# Refining an antibody against mercuric reductase, substitution by substitution

The target, mercuric reductase from Bacillota (possibly a single domain of it): MKVTLKIEGMACGMCEAHVCETIRKAVPDAKKVKASKRKGTATFVTDQSLSKDELAKAIEETGYTCTGMDVD

The starting antibody Fv: VH: QVQLQESGPGLVKPSETLSLTCSISGVSISSAVYSWIRQSPGKGLEWIGYIHNLRVTYYNPSLKSRLTISVDTSKNQFSLKITSVTAADTAVYYCASHGDSPDDENIYWGQGTPVTVSS VL: EIVLTQSPATLSVSPGGRASLSCRASQSDATDLSWYQQKPGQAPRLVIYGDFTLQTDISPRFSGSRSGTDFNLTISRMQSGDFAVYFCQQIYSFQLTFGQGTKLEIK

Co-folded model of the target and the binder:
């Protein structure tokens, strides 16, 4: 399933890498992990069921705000 | 125009604490990433650590037990302390600020300040 | 921990020539690589980020490429201002890692 997170606070290219590493740590099977500070989004593919609250908490602990999650 | 300047003692005795300050001008300290990096003839460029969003710090694991990075927003400064220094800590020390908007890919480096650890 | 290994340590190129600098990551299949230029007495200067993207005001004579964990910086039509030390850099597992550098010198 493809997951799209809405993320605020990504101000620089290093911020994109932080978000990607946070996702990989929180979702160990995540693939095609990308973050875009211009779009304010991060996307990845996983076969695991997800807790929006747990993932948002992980993102927020690294200094960003997760404002939404869409699963396709 | 963002400018960064390192300041602090250029000579530190072994076993003492190295303490440096990075003063930022042209912009207020924000939620961006602020880094310390050092360079020595023997080790090249080595990151020391960075602070993100004024509260989340990341330290080089090989140095972590001796490091503190902190921010003073009222002075628009961030600082580095390394305790128990040895000759291996002799280097040119740089502070750096990463751009603080989605359209700013620039990295703003200080000029660098040499620090020697010697008796 | 990631290691970035640059080669060669020193590269001699005639003015007007072409330089190719190599950087190999010990692991990291999803992390972008940056290239920095450093001249004597100066702080490093970002040249390329995101594997391929030129930093503002960097000549298009510079280009980056990637094959798996092997990365290259190519400089065409070498000019006097291009002779410097070049470092590759990645972020992996919240750590910044630099390569040891390649000195690009006049032949």
């Amino acid at each position: 399933m493809k997951v799209t997170l809405k993320i605020e606070g990504m101000a620089c290219g290093m911020c994109e890498a932080h978000v990607c590493e946070t996702i990989r740590k929180a979702v160990p099977d995540a693939k095609k992990v990308k973050a875009s500070k211009r779009k304010g989004t991060a996307t990845f593919v996983t076969d695991q069921s997800l807790s929006k609250d747990e993932l948002a908490k992980a993102i927020e602990e690294t200094g960003y705000t997760c404002t939404g999650m869409d699963v396709d | 125009q963002v400018q960064l300047q390192e300041s602090g003692p250029g000579l530190v005795k072994p076993s003492e604490t190295l303490s440096l300050t990075c003063s930022i001008s042209g912009v207020s300290i924000s939620s961006a990433v602020y880094s310390w990096i050092r360079q020595s003839p023997g080790k090249g460029l080595e990151w020391i650590g960075y602070i993100h969003n004024l509260r989340v710090t990341y330290y080089n694991p090989s140095l972590k037990s001796r490091l503190t990075i902190s921010v003073d927003t009222s002075k628009n400064q961030f600082s580095l302390k390394i305790t128990s220094v040895t000759a291996a800590d002799t280097a040119v020390y740089y502070c750096a600020s990463h751009g603080d908007s989605p359209d700013d890919e620039n990295i703003y480096w200080g000029q660098g300040t040499p620090v020697t650890v010697s008796s | 921990e990631i290691v970035l290994t640059q080669s060669p340590a020193t590269l001699s190129v005639s003015p007007g020539g072409r330089a190719s600098l190599s950087c190999r990551a010990s692991q990291s299949d999803a992390t972008d690589l940056s290239w920095y230029q450093q001249k004597p007495g100066q702080a490093p200067r970002l040249v390329i980020y995101g594997d391929f993207t030129l930093q503002t005001d960097i000549s298009p004579r510079f280009s980056g490429s990637r094959s798996g964990t092997d990365f290259n910086l190519t400089i065409s039509r070498m000019q006097s201002g291009d002779f410097a030390v070049y470092f590759c850099q990645q972020i992996y597992s919240f750590q910044l890692t630099f390569g040891q550098g390649t000195k690009l010198e006049i032949k």

Binder residues carry the prefix H: or L: for the heavy or light chain, and target residues carry none. Numbering is sequential along each chain. All structures and binding effects here are computed, not measured.

The site centers on a helix running from Gly13 to Lys25. Beside it lie the helical residues Glu60 to Thr62 and the loop residues Ala11, Cys12, Lys37, Gly63 and Tyr64. At the start, side chains from both antibody chains surround Met14, CDR-H2 reaches Glu60 and Thr62 to Tyr64, and CDR-H3 forms salt bridges with Lys37 and Arg38. Each step modifies the current lead, the best design so far.

## Step 1: L:F94I

When it comes to L:F94I, predicted binding stays about where it was. In CDR-L3, L:Phe94 rests against Glu21 and Thr62, whereas isoleucine meets His18 and Glu21. H:Asn53 loses its hydrogen bond to Gly63, and L:Ser93 swaps a backbone bond to Glu21 for a side-chain one. The smaller hydrophobe seems adequate in this setting, but the current lead stays.

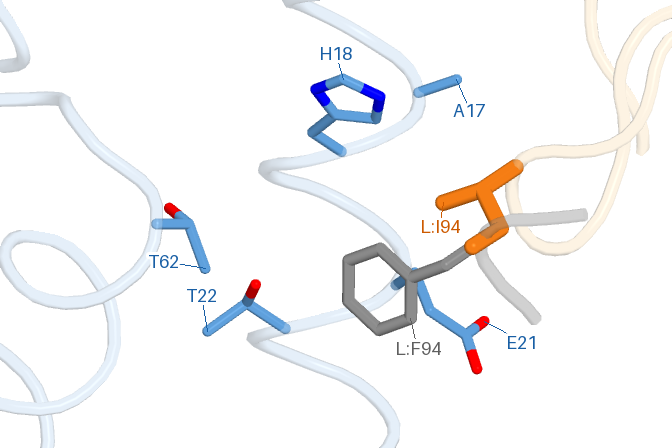
L:F94I near target His18, Glu21 and Thr62, with the old side chain gray, the new one orange and target residues blue. Only one of the repeated predictions is pictured each time, with dashes for its possible hydrogen bonds; some don't hold up in repeat predictions, and the text doesn't count them.

## Step 2: H:V33F, H:N53Q, H:H98N, L:F94T

This variant likely binds on a par with the current lead and is set aside. In CDR-H1, H:Phe33 extends valine's contact with Met14 to Cys12, Cys15 and His18. H:Gln53 preserves the bond to the Gly63 backbone. H:Asn98 keeps Cys12 but gives up Met14, and L:Thr94 trades Glu21 and Thr62 for His18. Gains and losses may cancel.

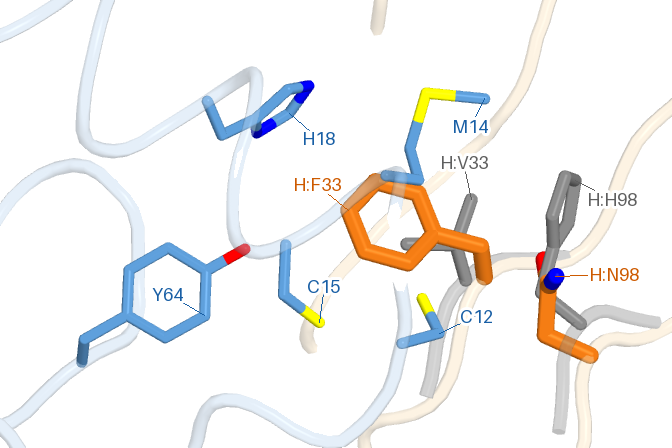
H:V33F and H:H98N with target Cys12, Met14, Cys15 and His18.

## Step 3: H:R55F, H:S101P, H:D104K, L:L96I

Against the target, this form is predicted to perform about as well as the current lead, which stays. H:Phe55 loses arginine's hydrogen bond to the Glu60 backbone. H:Pro101, lacking a backbone NH, loses serine's bond with Ala11, and the H:Asp103 salt bridge to Arg38 also disappears. H:Lys104 remains peripheral, while L:Ile96 retains Met14. These outlying polar links appear dispensable.

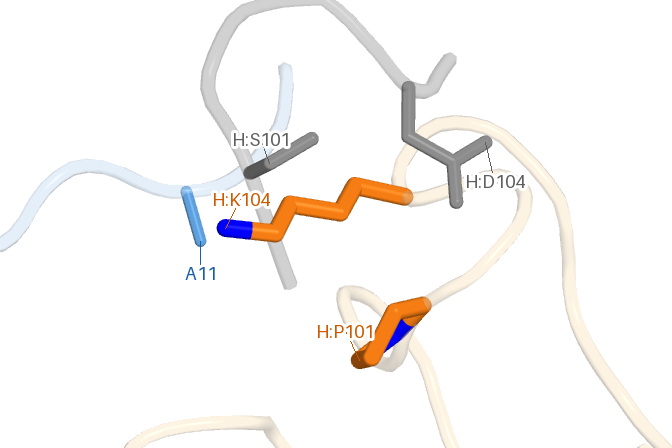
H:D104K and H:S101P beside target Ala11.

## Step 4: H:H52Y, H:Y58R, L:S93N, L:L96Y

The computed effect of these substitutions is roughly neutral. H:Tyr52 keeps histidine's bond to the Thr62 backbone and reaches His18, but loses the Gly63 contact and the hydrogen bond to Tyr64. H:Arg58, like the tyrosine it replaces, only brushes the target. L:Asn93 adds a hydrogen bond to Lys25, H:Ser101 gains one to Lys37, and L:Tyr96 stays against Met14. The new bonds bring no net advantage, and nothing is carried forward.

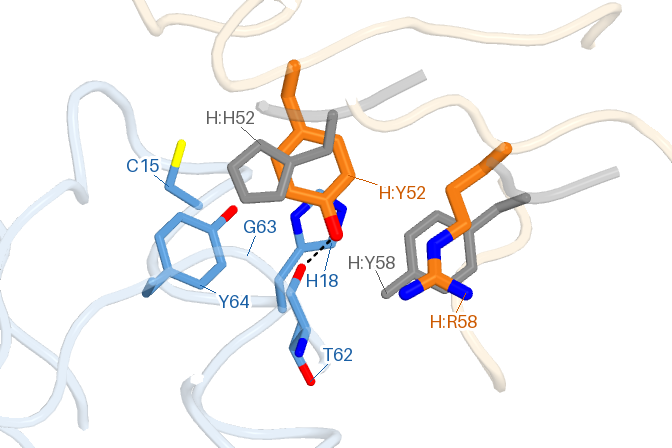
H:H52Y and H:Y58R near target His18, Thr62, Gly63 and Tyr64.

## Step 5: L:I91Y

In the prediction, L:I91Y leaves binding essentially as it was. Isoleucine at this CDR-L3 position touches Met14 and Ala17. Tyrosine keeps both and adds Gly13, while L:Phe94 picks up Lys25. There is evidently room for a ring, but the current lead is unchanged.

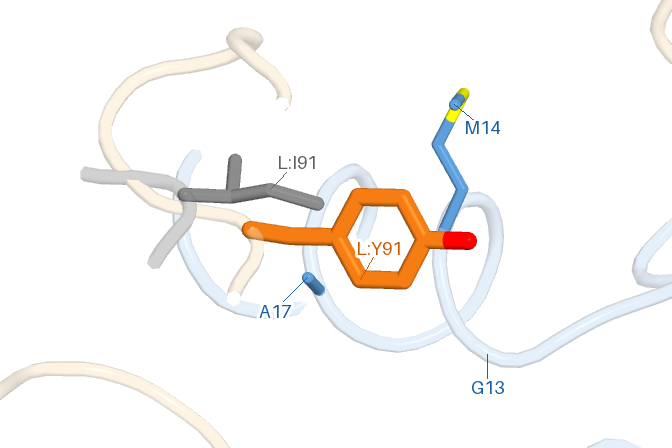
L:I91Y against target Gly13, Met14 and Ala17.

## Step 6: H:H52K, H:S101N, H:D104N, L:S93V

Modelling of this set indicates impaired binding, and it is dropped. The original residues link H:His52 to Thr62 and Tyr64, H:Ser101 to Ala11, and L:Ser93 to Glu21, with H:Asp104 at the fringe. The variant cannot be placed reliably on the target, so its contacts are unknown. A flexible, charged lysine may suit position H:52 less than a ring does, but no substitution is isolated.

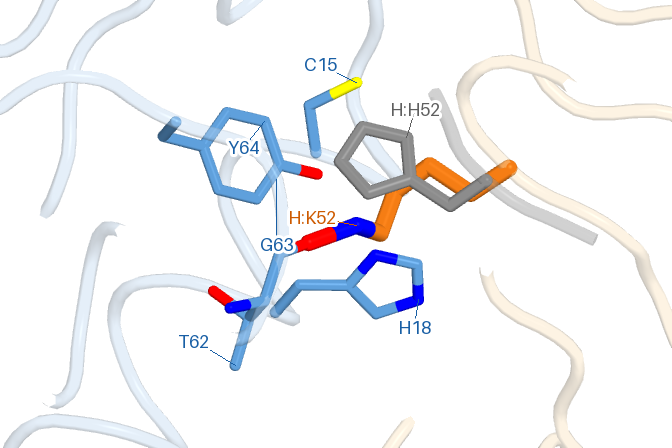
H:H52K near target Thr62, Gly63 and Tyr64.

## Step 7: H:V56I, H:G99A, L:A30L, L:I91Y

With these substitutions, predicted binding gets better, and all four enter the current lead. H:Ile56 keeps valine's contact with Thr62, and L:Tyr91 lies against Gly13 and Met14. H:Ala99 and L:Leu30 replace marginal contacts and make no consistent ones themselves.

Elsewhere, H:Glu105 gains a hydrogen bond to the Gly13 backbone, and L:Tyr92 meets Arg24 through packing and a backbone hydrogen bond. The backbone bonds of H:Ser101 and L:Ser93 are lost. Since L:I91Y alone was neutral, the benefit probably needs other members of the set, perhaps through a shift in the loops.

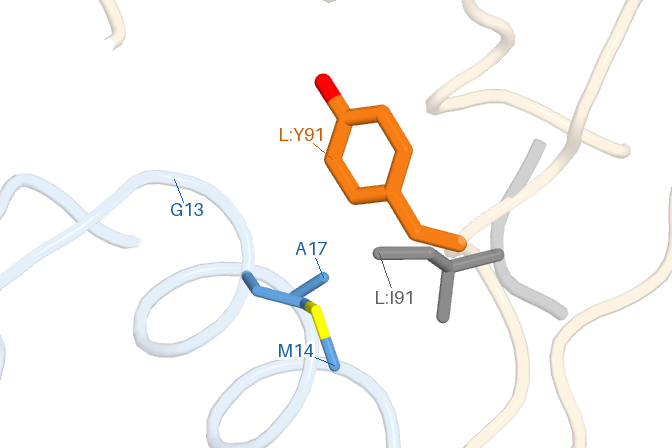
L:I91Y with target Gly13, Met14 and Ala17.

## Step 8: H:N53L, H:Y58L

This variant is likely a looser binder than the current lead and is discarded. In CDR-H2, H:Asn53 bonds to the Gly63 backbone, and H:Tyr58 grazes His18 and Thr62. Leucine side chains cannot form hydrogen bonds, which may matter here. However, no dependable bound arrangement emerges, so the explanation is tentative.

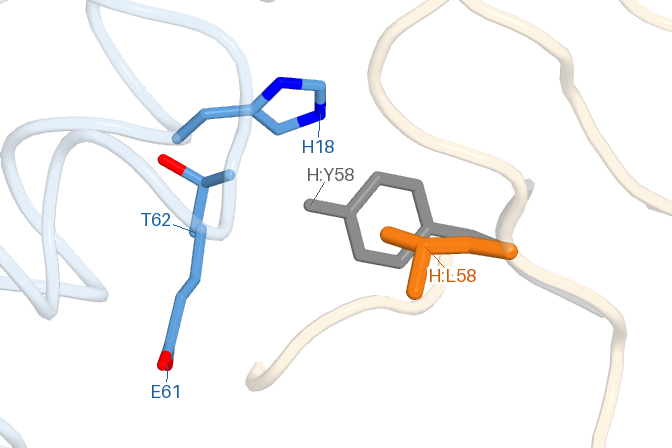
H:Y58L near target His18, Glu61 and Thr62, with the variant laid onto the earlier design's pose.

## Step 9: H:V33I, H:R55K, H:E105R, L:Y91V

This form is predicted to perform worse, so the current lead stays. H:Ile33 still touches Met14, H:Lys55 loses a faint contact with Glu60, and L:Val91 exchanges Gly13 for Ala17. H:Arg105 lies against Gly13 without glutamate's hydrogen bond and brings a positive charge close to Lys37. That repulsion is a plausible contributor, although the H:Asn53 bond and the hold of L:Tyr92 on Arg24 vanish too.

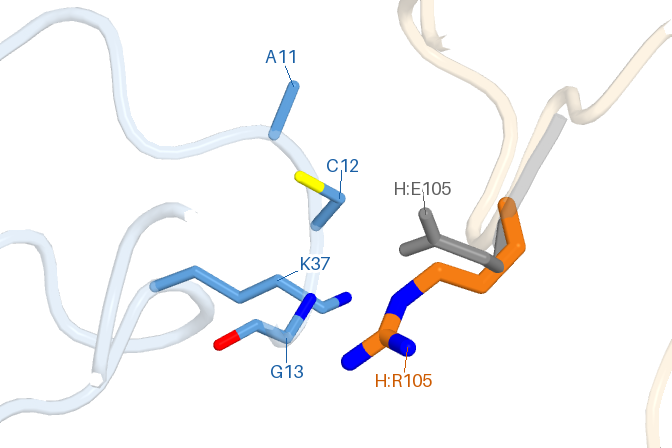
H:E105R near target Gly13 and Lys37, with the old binder laid onto the new pose.

## Step 10: H:V33F

The computed effect of H:V33F is strongly favorable, and it joins the current lead. Valine reaches only Met14, while phenylalanine spans Cys12, Met14, Cys15 and His18. A broad, nonpolar ring suits these sulfur-containing and aromatic neighbors and probably fills space that valine leaves open. L:Phe94 also gains Thr22 and Lys25.

The same substitution brought no net gain in step 2. Its companions there may have masked it, or it may need the changes from step 7.

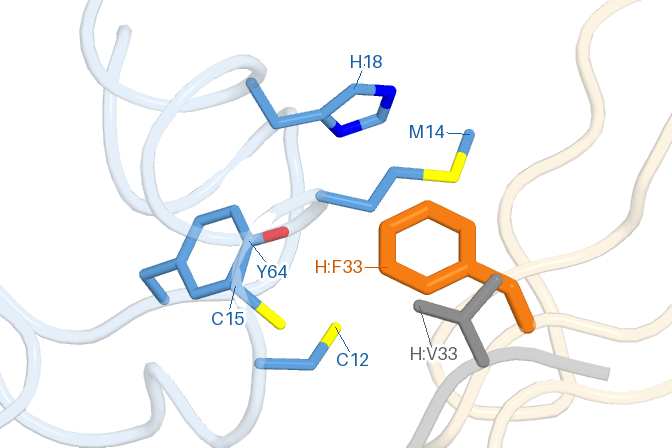
H:V33F among target Cys12, Met14, Cys15 and His18.

## Step 11: H:Y58R, L:S93G

Together, these substitutions sharply reduce predicted binding, and neither is kept. H:Tyr58 now rests against His18, a contact arginine does not sustain. L:Gly93 turns a faint contact with Glu21 into a backbone bond, and L:Tyr91 and L:Tyr92 gain packing. However, the hydrogen bonds from H:His52 to Thr62, H:Glu105 to Gly13 and L:Tyr92 to Arg24 all disappear.

Arginine was tolerated in step 4, when H:Tyr58 was marginal. The ring may matter more now, or glycine may loosen CDR-L3.

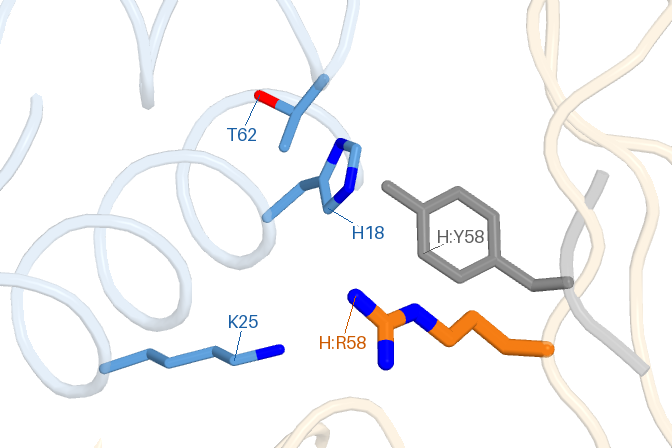
H:Y58R near target His18, Lys25 and Thr62.

## Step 12: L:F94I

Modelling of L:F94I shows severely impaired binding, so phenylalanine stays. Its ring now covers His18, Glu21, Thr22 and Lys25. Isoleucine keeps His18 and Glu21 and adds Ala17, but misses Thr22 and Lys25. L:Tyr91 loses Ala17, and the bonds to Gly13 and Arg24 break.

This substitution was neutral in step 1. The ring seems to have become important as the interface settled around it, so an early tolerance need not last.

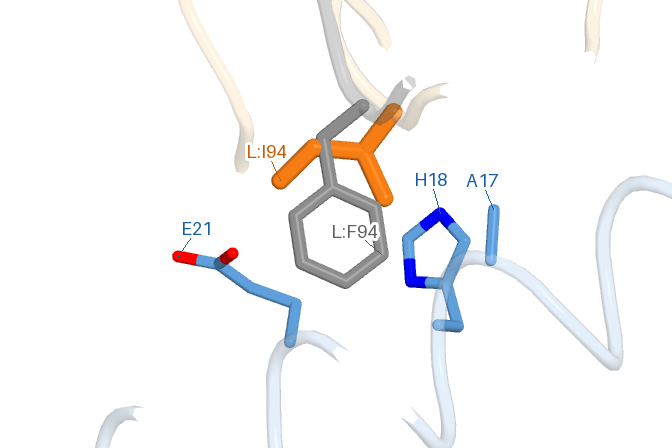
L:F94I near target Ala17, His18 and Glu21, with the old binder laid onto the new pose.

## Step 13: L:D32K, L:F94I

With this pair, predicted binding gets much worse, and the current lead stays. In CDR-L1, L:Asp32 only skims Ala17, whereas lysine lies against Glu16 and forms a salt bridge with it. L:Tyr91 gains Gly13, but L:Ile94 brings the same losses as in step 12. That substitution could explain the drop alone, and the salt bridge does not rescue it.

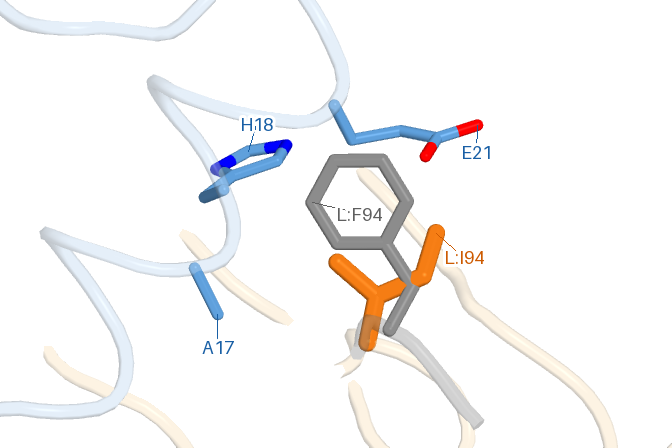
L:F94I with target Ala17, His18 and Glu21, the old binder laid onto the new pose.

## Step 14: H:P102Y, L:S93L

This variant likely binds far more loosely and is set aside. In CDR-H3, H:Pro102 meets Lys37 through packing and a backbone bond, and tyrosine moves both to Arg38. L:Leu93 gains a backbone bond to Glu21 and L:Tyr91 reaches His18, but L:Tyr92 lets go of Arg24. Removing a rigid proline or enlarging position L:93 could each displace a loop.

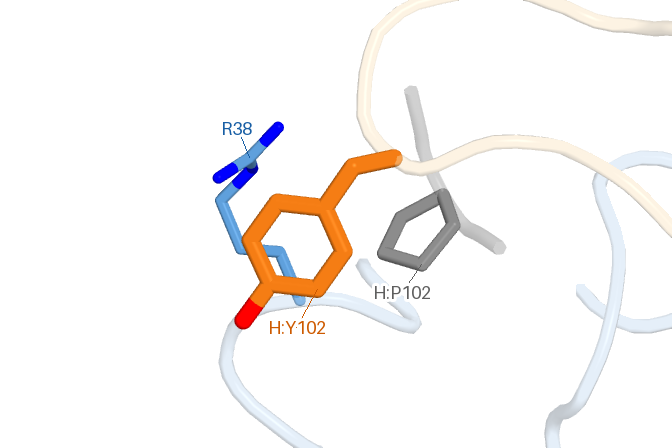
H:P102Y beside target Arg38, with the old binder laid onto the new pose.

## Step 15: L:D32F, L:S93T

Against the target, this form is predicted to perform better, and both substitutions are kept. L:Phe32 replaces a barely engaged aspartate with a ring lying across Glu16, Ala17 and Cys20, also removing a negative charge near Glu16. L:Thr93, with its extra methyl group, rests against Glu21, which serine only brushed. H:His52 loses its hydrogen bond to Tyr64. Fuller coverage of the helix probably outweighs that loss, though neither substitution is tested alone.

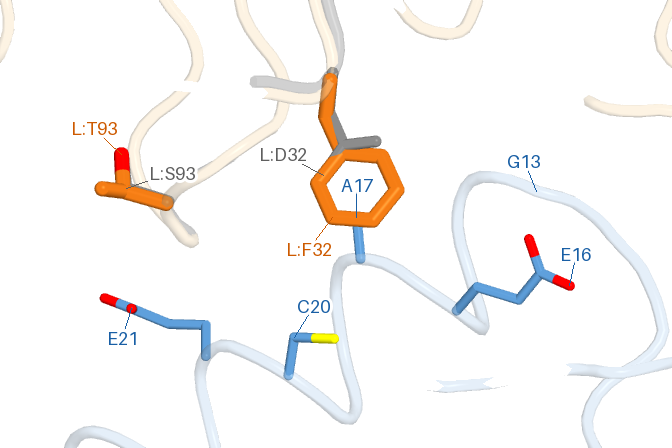
L:D32F and L:S93T with target Glu16, Ala17, Cys20 and Glu21.

## The final design

The best design carries H:V33F, H:V56I, H:G99A, L:A30L, L:D32F, L:I91Y and L:S93T. It is predicted to bind far better than the start, with a confidently modelled interface.

Its sequence: VH: QVQLQESGPGLVKPSETLSLTCSISGVSISSAFYSWIRQSPGKGLEWIGYIHNLRITYYNPSLKSRLTISVDTSKNQFSLKITSVTAADTAVYYCASHADSPDDENIYWGQGTPVTVSS VL: EIVLTQSPATLSVSPGGRASLSCRASQSDLTFLSWYQQKPGQAPRLVIYGDFTLQTDISPRFSGSRSGTDFNLTISRMQSGDFAVYFCQQYYTFQLTFGQGTKLEIK

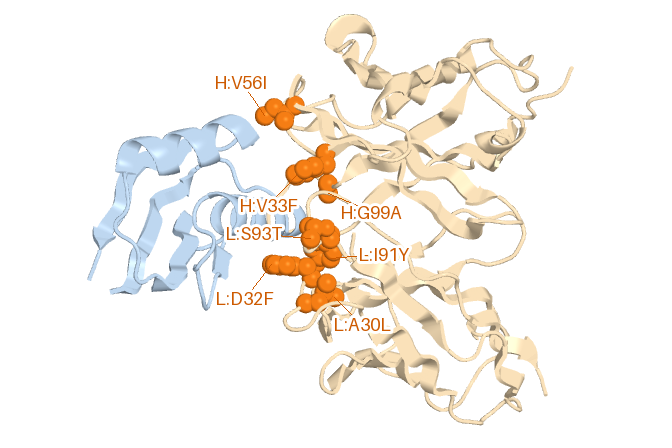
The whole final complex, with the target pale blue, the binder pale orange and the side chains that differ from the start as orange spheres.

## What this target wants

The predictions favor aromatic coverage of the helix from Gly13 to Lys25. The clearest cases, each isolated by a single substitution, are H:Phe33 over Cys12, Met14, Cys15 and His18, and L:Phe94 over His18, Glu21, Thr22 and Lys25. With less direct evidence, they favor L:Phe32 beside Ala17 and Cys20, a compact L:Thr93 at Glu21, and H:Tyr58 at His18. H:Tyr50, H:His98, L:Tyr91 and L:Leu96 complete the packing around Met14.

Around this core, the favored design keeps a hydrogen-bonding ring at H:52 for the Thr62 backbone, an acidic H:Glu105 for Gly13 and Lys37, and L:Tyr92 against Arg24. Every variant that loses that Arg24 backbone bond is predicted to bind worse.

The predictions argue against shrinking L:Phe94 once the core is filled. More tentatively, they disfavor positive charge near Lys37, lysine at H:52, leucines at H:53 and H:58 together, and replacing H:Pro102. Extra hydrogen bonds or salt bridges at the rim do not appear to make up for lost packing along the helix.